# Side-chain changes in a nanobody against an SNF2 family helicase

The target was a superfamily II DNA/RNA helicase of the SNF2 family from Pseudomonadales, possibly a single domain of it.

Target sequence: MTVSAAESSSRNLLLRMKEGGFDFARIHAIDFYVVFPAQAPAQRAAQLFRGESLNTQVYLRANGSWYLQVSKVMHASHAEIDDFEHSLEALVLPFGGIADGWGVTQEPGTSCAESPGRF

Starting nanobody, numbered sequentially like the target: QVQLVESGGGSVQAGGSLRLSCAASGYTFNIAAMGWFRQAPGKEREGVAALLTSDGTAYYADSVKGRFTVSLDNAKNTVYLQMNSLKPEDTALYYCAAVEVKYEGGGIDIKKLYWGQGTQVTVSA

Predicted starting complex, target first:
Amino acid sequence: MTVSAAESSSRNLLLRMKEGGFDFARIHAIDFYVVFPAQAPAQRAAQLFRGESLNTQVYLRANGSWYLQVSKVMHASHAEIDDFEHSLEALVLPFGGIADGWGVTQEPGTSCAESPGRF
Amino acid sequence: QVQLVESGGGSVQAGGSLRLSCAASGYTFNIAAMGWFRQAPGKEREGVAALLTSDGTAYYADSVKGRFTVSLDNAKNTVYLQMNSLKPEDTALYYCAAVEVKYEGGGIDIKKLYWGQGTQVTVSA
Repeated sequence: MTVSAAESSSRNLLLRMKEGGFDFARIHAIDFYVVFPAQAPAQRAAQLFRGESLNTQVYLRANGSWYLQVSKVMHASHAEIDDFEHSLEALVLPFGGIADGWGVTQEPGTSCAESPGRF
Repeated sequence: QVQLVESGGGSVQAGGSLRLSCAASGYTFNIAAMGWFRQAPGKEREGVAALLTSDGTAYYADSVKGRFTVSLDNAKNTVYLQMNSLKPEDTALYYCAAVEVKYEGGGIDIKKLYWGQGTQVTVSA
């Protein structure tokens, strides 16, 4: 089970990304995850994020939990990720959402490392 | 440019009450959410309570439900946290936070998170 522990968990993931050759100088699509007790609150929270710079997806994970994924193109810096994750948490908490980490999807042909784990 | 100033922290005995205030100033037009986070020594910062400024919809962390109430005075741009039945585990540095957004396409984009400096709450057994 992944619990949102942004600073320590994010530092560990960023270290693994560095060891795998991730290009921190460029912007990347970073996925932020929020877990909800049910589908309906996840969908209501997703309605907040219809702006052009954010992409959202509501889905059921294999573990039976409903997730909102919010994707933003940004630098993978500790400070920017921390700010965005806390902002997201404040906006989704009124819907019962709990921030559940972040990740970067490795593109085909990319030489950067991707976390195989879940948050 | 938003500045957040917290007040109301202090020391109380278990079972006591405190009311935290957070006054927002500057360009507050696009603040979509305000809330309270806390960080105890050796722990990660965690969300305590938050509300949407549009309609006042509020939520609370399970650990504080029924004991804490968050509210907003829009005329004063001030968010409050009423903390009742305080427990030693509520001891932490409490931060006010405000989320600035850009409105577009019938929704929002997150622009910036503002933090206050924090106010200490200490609850003695």

Every structure and outcome below came from computational prediction, and none was measured.

## Trial 1. Position 108

The first change was I to E at position 108 in CDR3, where isoleucine lay against target L48, F49 and L91 and formed a backbone hydrogen bond with L48. In simulations, the variant was predicted to bind less favorably than its parent, the starting design. It could not be placed reliably, perhaps because a charge suited this nonpolar patch poorly.

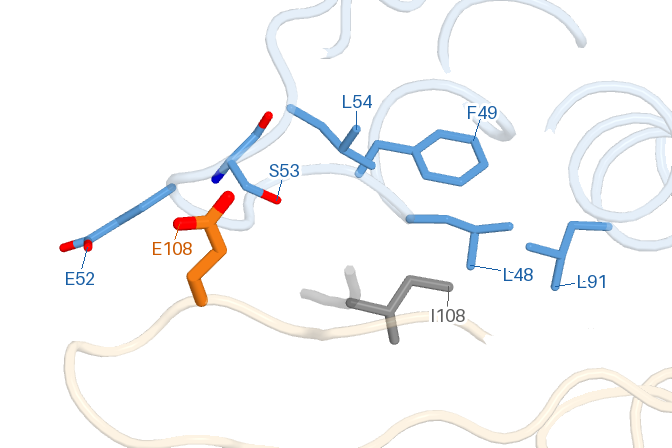
I to E at position 108, overlaid on the parent's pose near target L48, F49 and L91, with the old side chain gray, the new orange and target residues blue. In every panel, a dashed line is a polar contact in that particular model; the text goes by what most predictions agree on, which may be fewer bonds.

## Trial 2. Position 33

A to V at position 33 enlarged a CDR1 residue touching target L91. Predicted binding was far tighter, and this design became the parent. Valine reached both L91 and P94, probably filling space beside the target helix. Framework F37 also gained target L93, while W115 lost target H86.

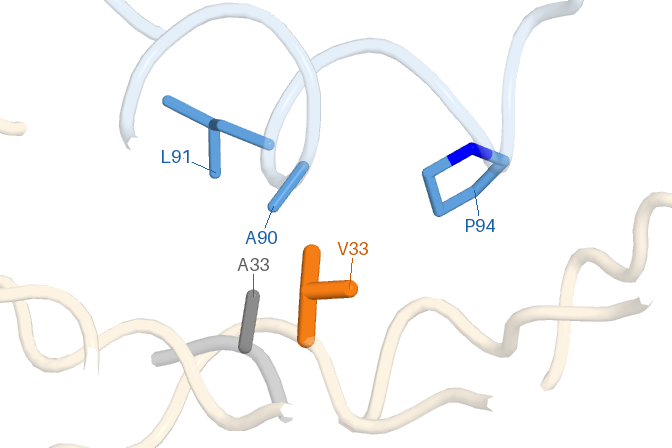
A to V at position 33, with target A90, L91 and P94.

## Trial 3. Position 112

K to Y at position 112 replaced a CDR3 lysine that grazed target S87. The binder was now predicted to bind far less readily, so the parent stayed. Tyrosine also only grazed S87, and binder D109 gained a salt bridge to target K72; neither explained the loss.

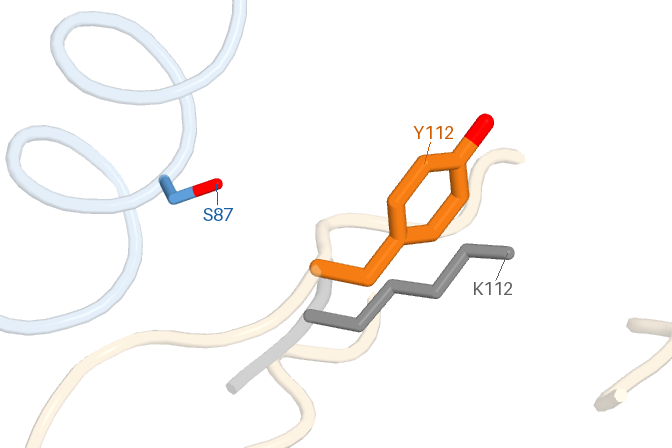
K to Y at position 112, with target S87.

## Trial 4. Positions 99 and 108

V to I at position 99, against target A90 and L91, accompanied I to V at position 108, against L48 and L91. Computed binding fell sharply, and both were discarded. I99 added target S87, but V108 lost L91, and binder I110 lost S87 and L88. CDR3 packing may have been disturbed by either change.

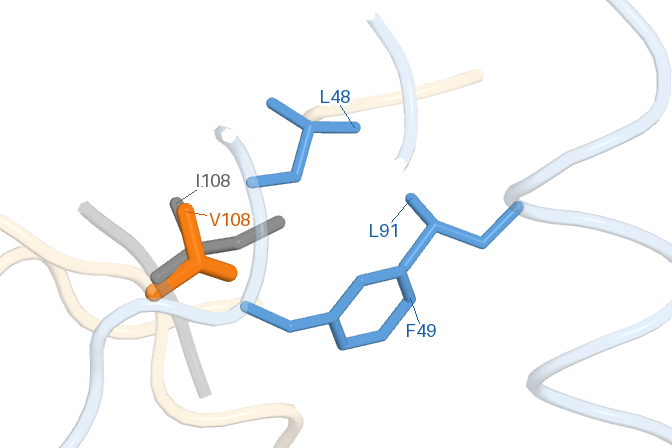
I to V at position 108, with target L48, F49 and L91.

## Trial 5. Positions 33 and 57

V to N at position 33, against target L91 and P94, was paired with T to E at position 57 in CDR2, which brushed P94. The variant was predicted to bind far less favorably and was dropped. N33 hydrogen-bonded to the target A90 backbone but lost P94, while E57 formed a salt bridge with target R44. The new polar bonds apparently did not repay the pair's costs.

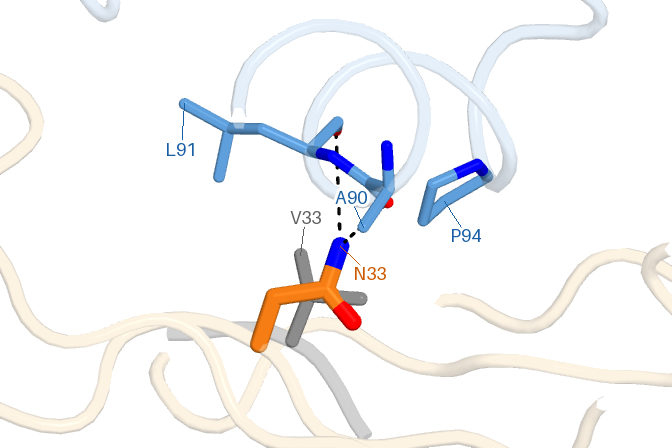
V to N at position 33, with target A90, L91 and P94.

## Trial 6. Position 108

I to T at position 108 put a smaller, polar residue where isoleucine touched target L48 and L91. Binding was predicted to be much looser, and isoleucine stayed. Threonine touched L48 and hydrogen-bonded to its backbone, but lost L91 and the original backbone pairing. Its hydroxyl probably suited the hydrophobic surroundings poorly.

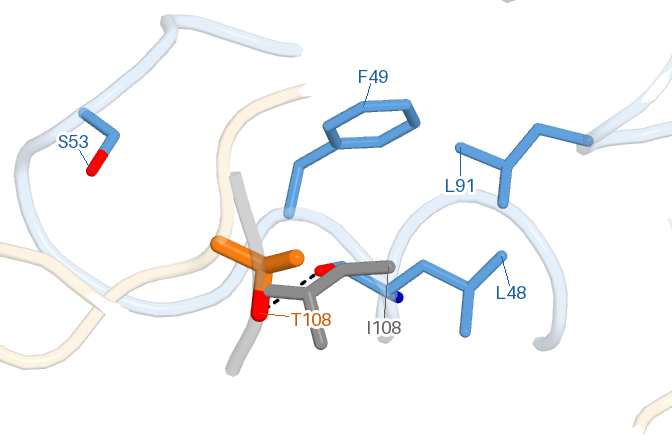
I to T at position 108, with target L48, F49 and L91.

## Trial 7. Positions 104 and 108

E to N at position 104, a CDR3 site skirting target loop residues R50, G51 and E52, accompanied I to V at position 108, against L48 and L91. The binder was expected to bind about as before, and the parent stayed. N104 remained peripheral, and V108 kept the L48 backbone bond but lost L91. Valine was thus either tolerable or offset by the other change.

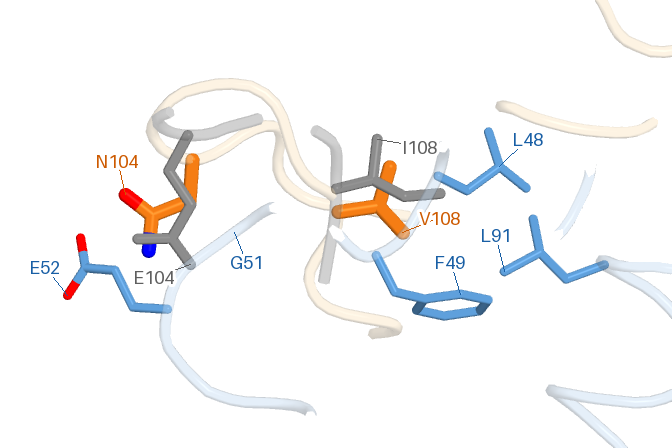
I to V at position 108 and E to N at position 104, with target L48, G51, E52 and L91.

## Trial 8. Position 108

I to F at position 108 introduced an aromatic ring where isoleucine met target L48 and L91. Computed binding decreased, and the change was dropped. Phenylalanine kept the L48 contacts yet missed L91, suggesting that shape mattered alongside hydrophobicity.

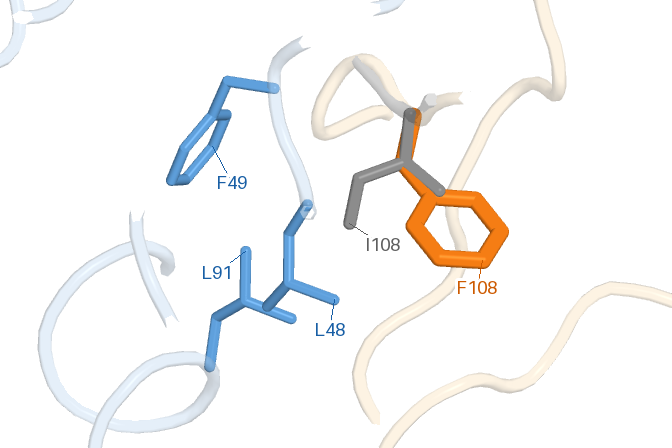
I to F at position 108, with target L48, F49 and L91.

## Trial 9. Position 32

A to P at position 32 altered a CDR1 residue in marginal contact with target L91. In simulations, the variant was predicted to bind less favorably, so alanine stayed. Proline's contact was equally marginal, but binder I108 exchanged target L91 for F49. A stiffer backbone may have shifted the fit.

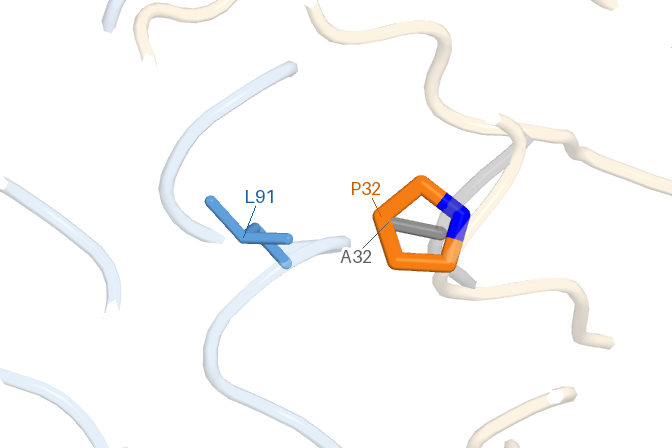
A to P at position 32, with target L91.

## Trial 10. Positions 55 and 108

D to R at position 55, a CDR2 site without lasting target contact, accompanied I to T at position 108, against target L48 and L91. Predicted binding was far looser, and neither was kept. No reliable pose emerged. Threonine had been costly alone, so arginine's contribution remained unknown.

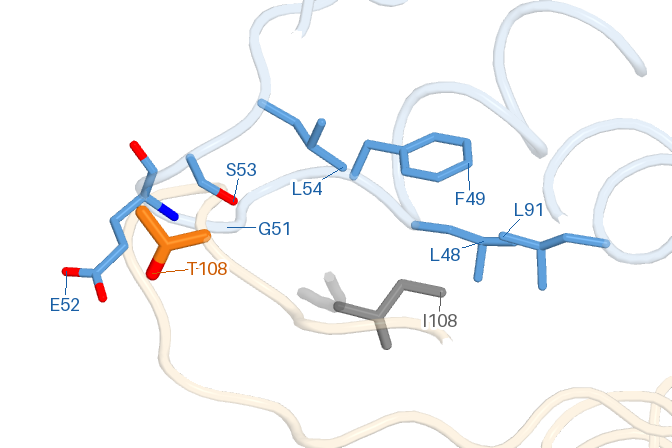
I to T at position 108, overlaid on the parent's pose near target L48, F49 and L91.

## Trial 11. Positions 104 and 105

E to N at position 104, bordering target R50 to E52, was combined with G to I at position 105, which had no persistent contact. The binder was predicted to bind far less readily, and the parent stayed. N104 brushed G51 and E52, and I105 brushed R50. Losing glycine's flexibility may have strained CDR3, although that change was never isolated.

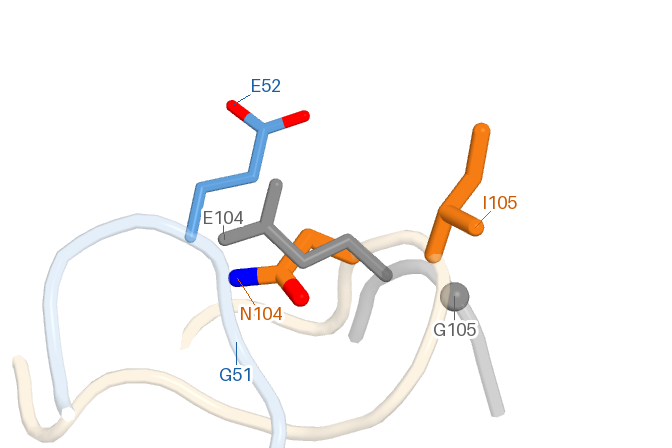
E to N at position 104 and G to I at position 105, with target G51 and E52.

## Trial 12. Position 59

Y to F at position 59 removed the hydroxyl from a CDR2 ring resting on target L93, P94 and G96. Computed binding was about the same, and tyrosine was retained. Phenylalanine made the same contacts, suggesting that the ring did the work.

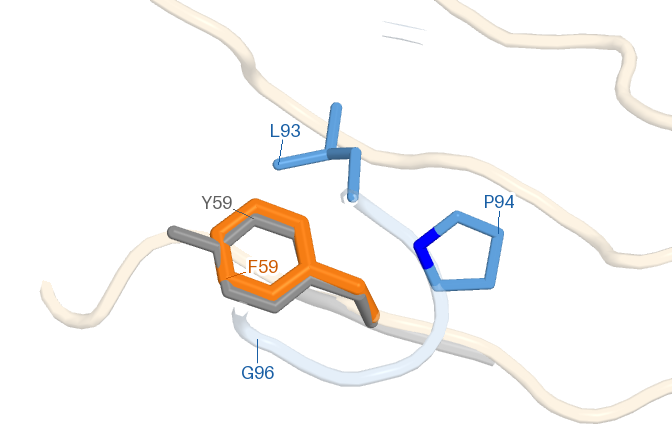
Y to F at position 59, with target L93, P94 and G96.

## Trial 13. Position 107

G to T at position 107 added a side chain where CDR3 lightly touched target L48 and R50. Modelled binding was far less favorable, so glycine stayed. Threonine settled against R50 and G51, but binder I108 lost target L91, and I110 lost S87 and L88. The added bulk probably drew CDR3 away from the helix.

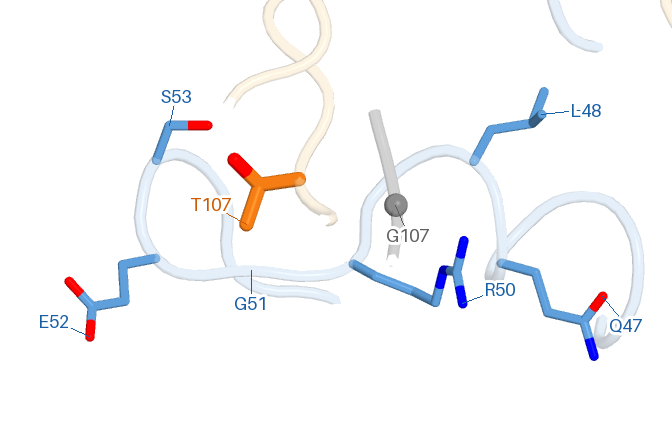
G to T at position 107, with target L48, R50 and G51.

## Trial 14. Positions 55 and 110

D to P at position 55, which lacked stable contacts, accompanied I to E at position 110, a CDR3 residue nestled among target F49, F84, S87, L88 and L91. Predicted binding was much looser, and both were discarded. The complex could not be modelled confidently. Burying a charge was a plausible cause, though proline may have contributed.

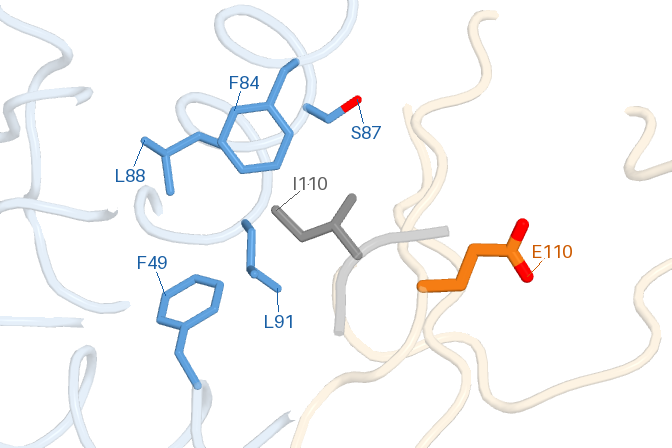
I to E at position 110, overlaid on the parent's pose near target F49, F84, L88 and L91.

## Trial 15. Positions 57 and 109

T to M at position 57, grazing target P94, was paired with D to L at position 109, which touched target G51 and hydrogen-bonded to S53. The binder was expected to bind less readily, and the parent stayed. M57 lay against P94 and F95, but L109 made no lasting contact. Losing aspartate's hold on the loop may have outweighed the new packing.

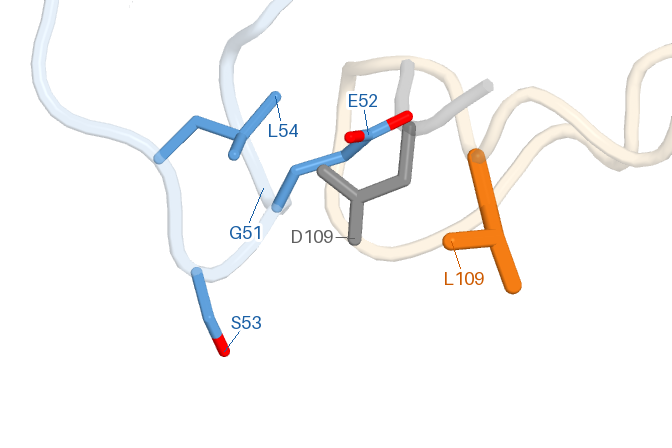
D to L at position 109, with target G51 and S53.

## Trial 16. Position 104

E to V at position 104 replaced the glutamate bordering target R50, G51 and E52. Computed binding increased, and this design became the parent. Valine only brushed G51. Relief of repulsion from E52 may have helped, although uncharged asparagine, tested only alongside other changes, had brought no gain.

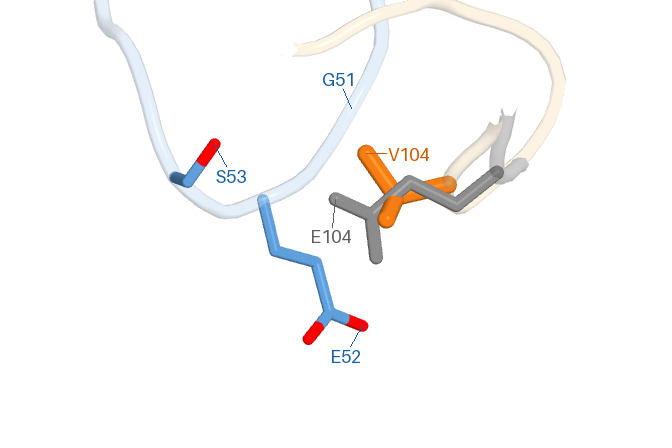
E to V at position 104, with target G51, E52 and S53.

## Trial 17. Positions 29 and 53

F to S at position 29 in CDR1 accompanied T to R at position 53 in CDR2; neither original residue had lasting target contact. In simulations, the variant was predicted to bind more favorably, and both changes were kept. Neither new residue engaged the target, so the effect was presumably indirect. Binder G107 and I108 gained backbone hydrogen bonds to target R50 and S53, respectively, and T57 settled on P94, while I110 lost F49.

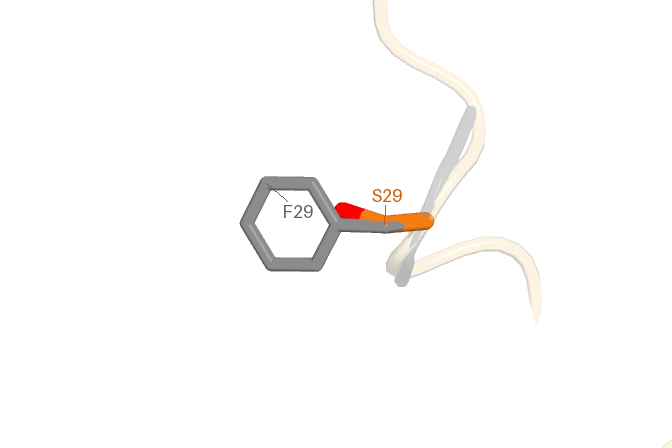
F to S at position 29, with no target residue near enough to draw.

## What the predictions favored

The best design carried F to S at position 29, A to V at 33, T to R at 53 and E to V at 104. It had a confidently modelled interface and was predicted to bind far better than the start.

Final sequence: QVQLVESGGGSVQAGGSLRLSCAASGYTSNIAVMGWFRQAPGKEREGVAALLRSDGTAYYADSVKGRFTVSLDNAKNTVYLQMNSLKPEDTALYYCAAVEVKYVGGGIDIKKLYWGQGTQVTVSA

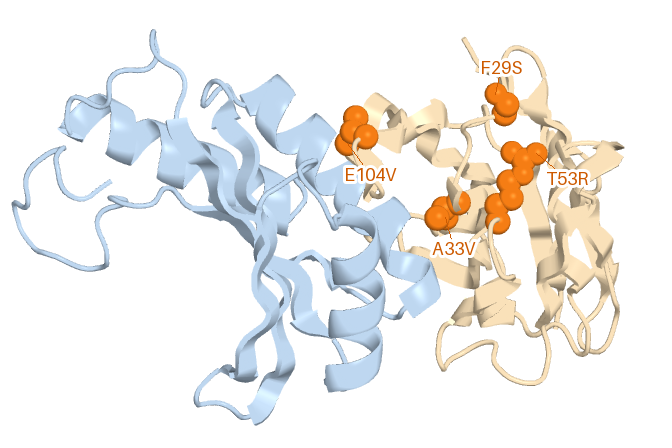
The final complex, with the target pale blue, the binder pale orange and side chains differing from the start as orange spheres.

The predictions favored close nonpolar packing along the target's helical surface from F84 to F95. Binder V33, V99, I110 and L113 covered much of it, while F37, A50, L52 and Y59 gathered around target L93 and P94. Valine suited position 33, and either aromatic ring tested served at 59. Position 108 favored isoleucine, bridging target L48 and L91 while its backbone paired with L48. Beside the target loop from R50 to L54, the preferred design had valine at 104 and glycine at 107, and retained G105 and D109.

The predictions argued against charged, polar or aromatic replacements at 108, threonine at 107, proline at 32 and tyrosine at 112. Less certainly, because they came from paired changes, they also disfavored polar residues at 33 and 110. New salt bridges, to target R44 or K72, appeared only in variants predicted to bind worse.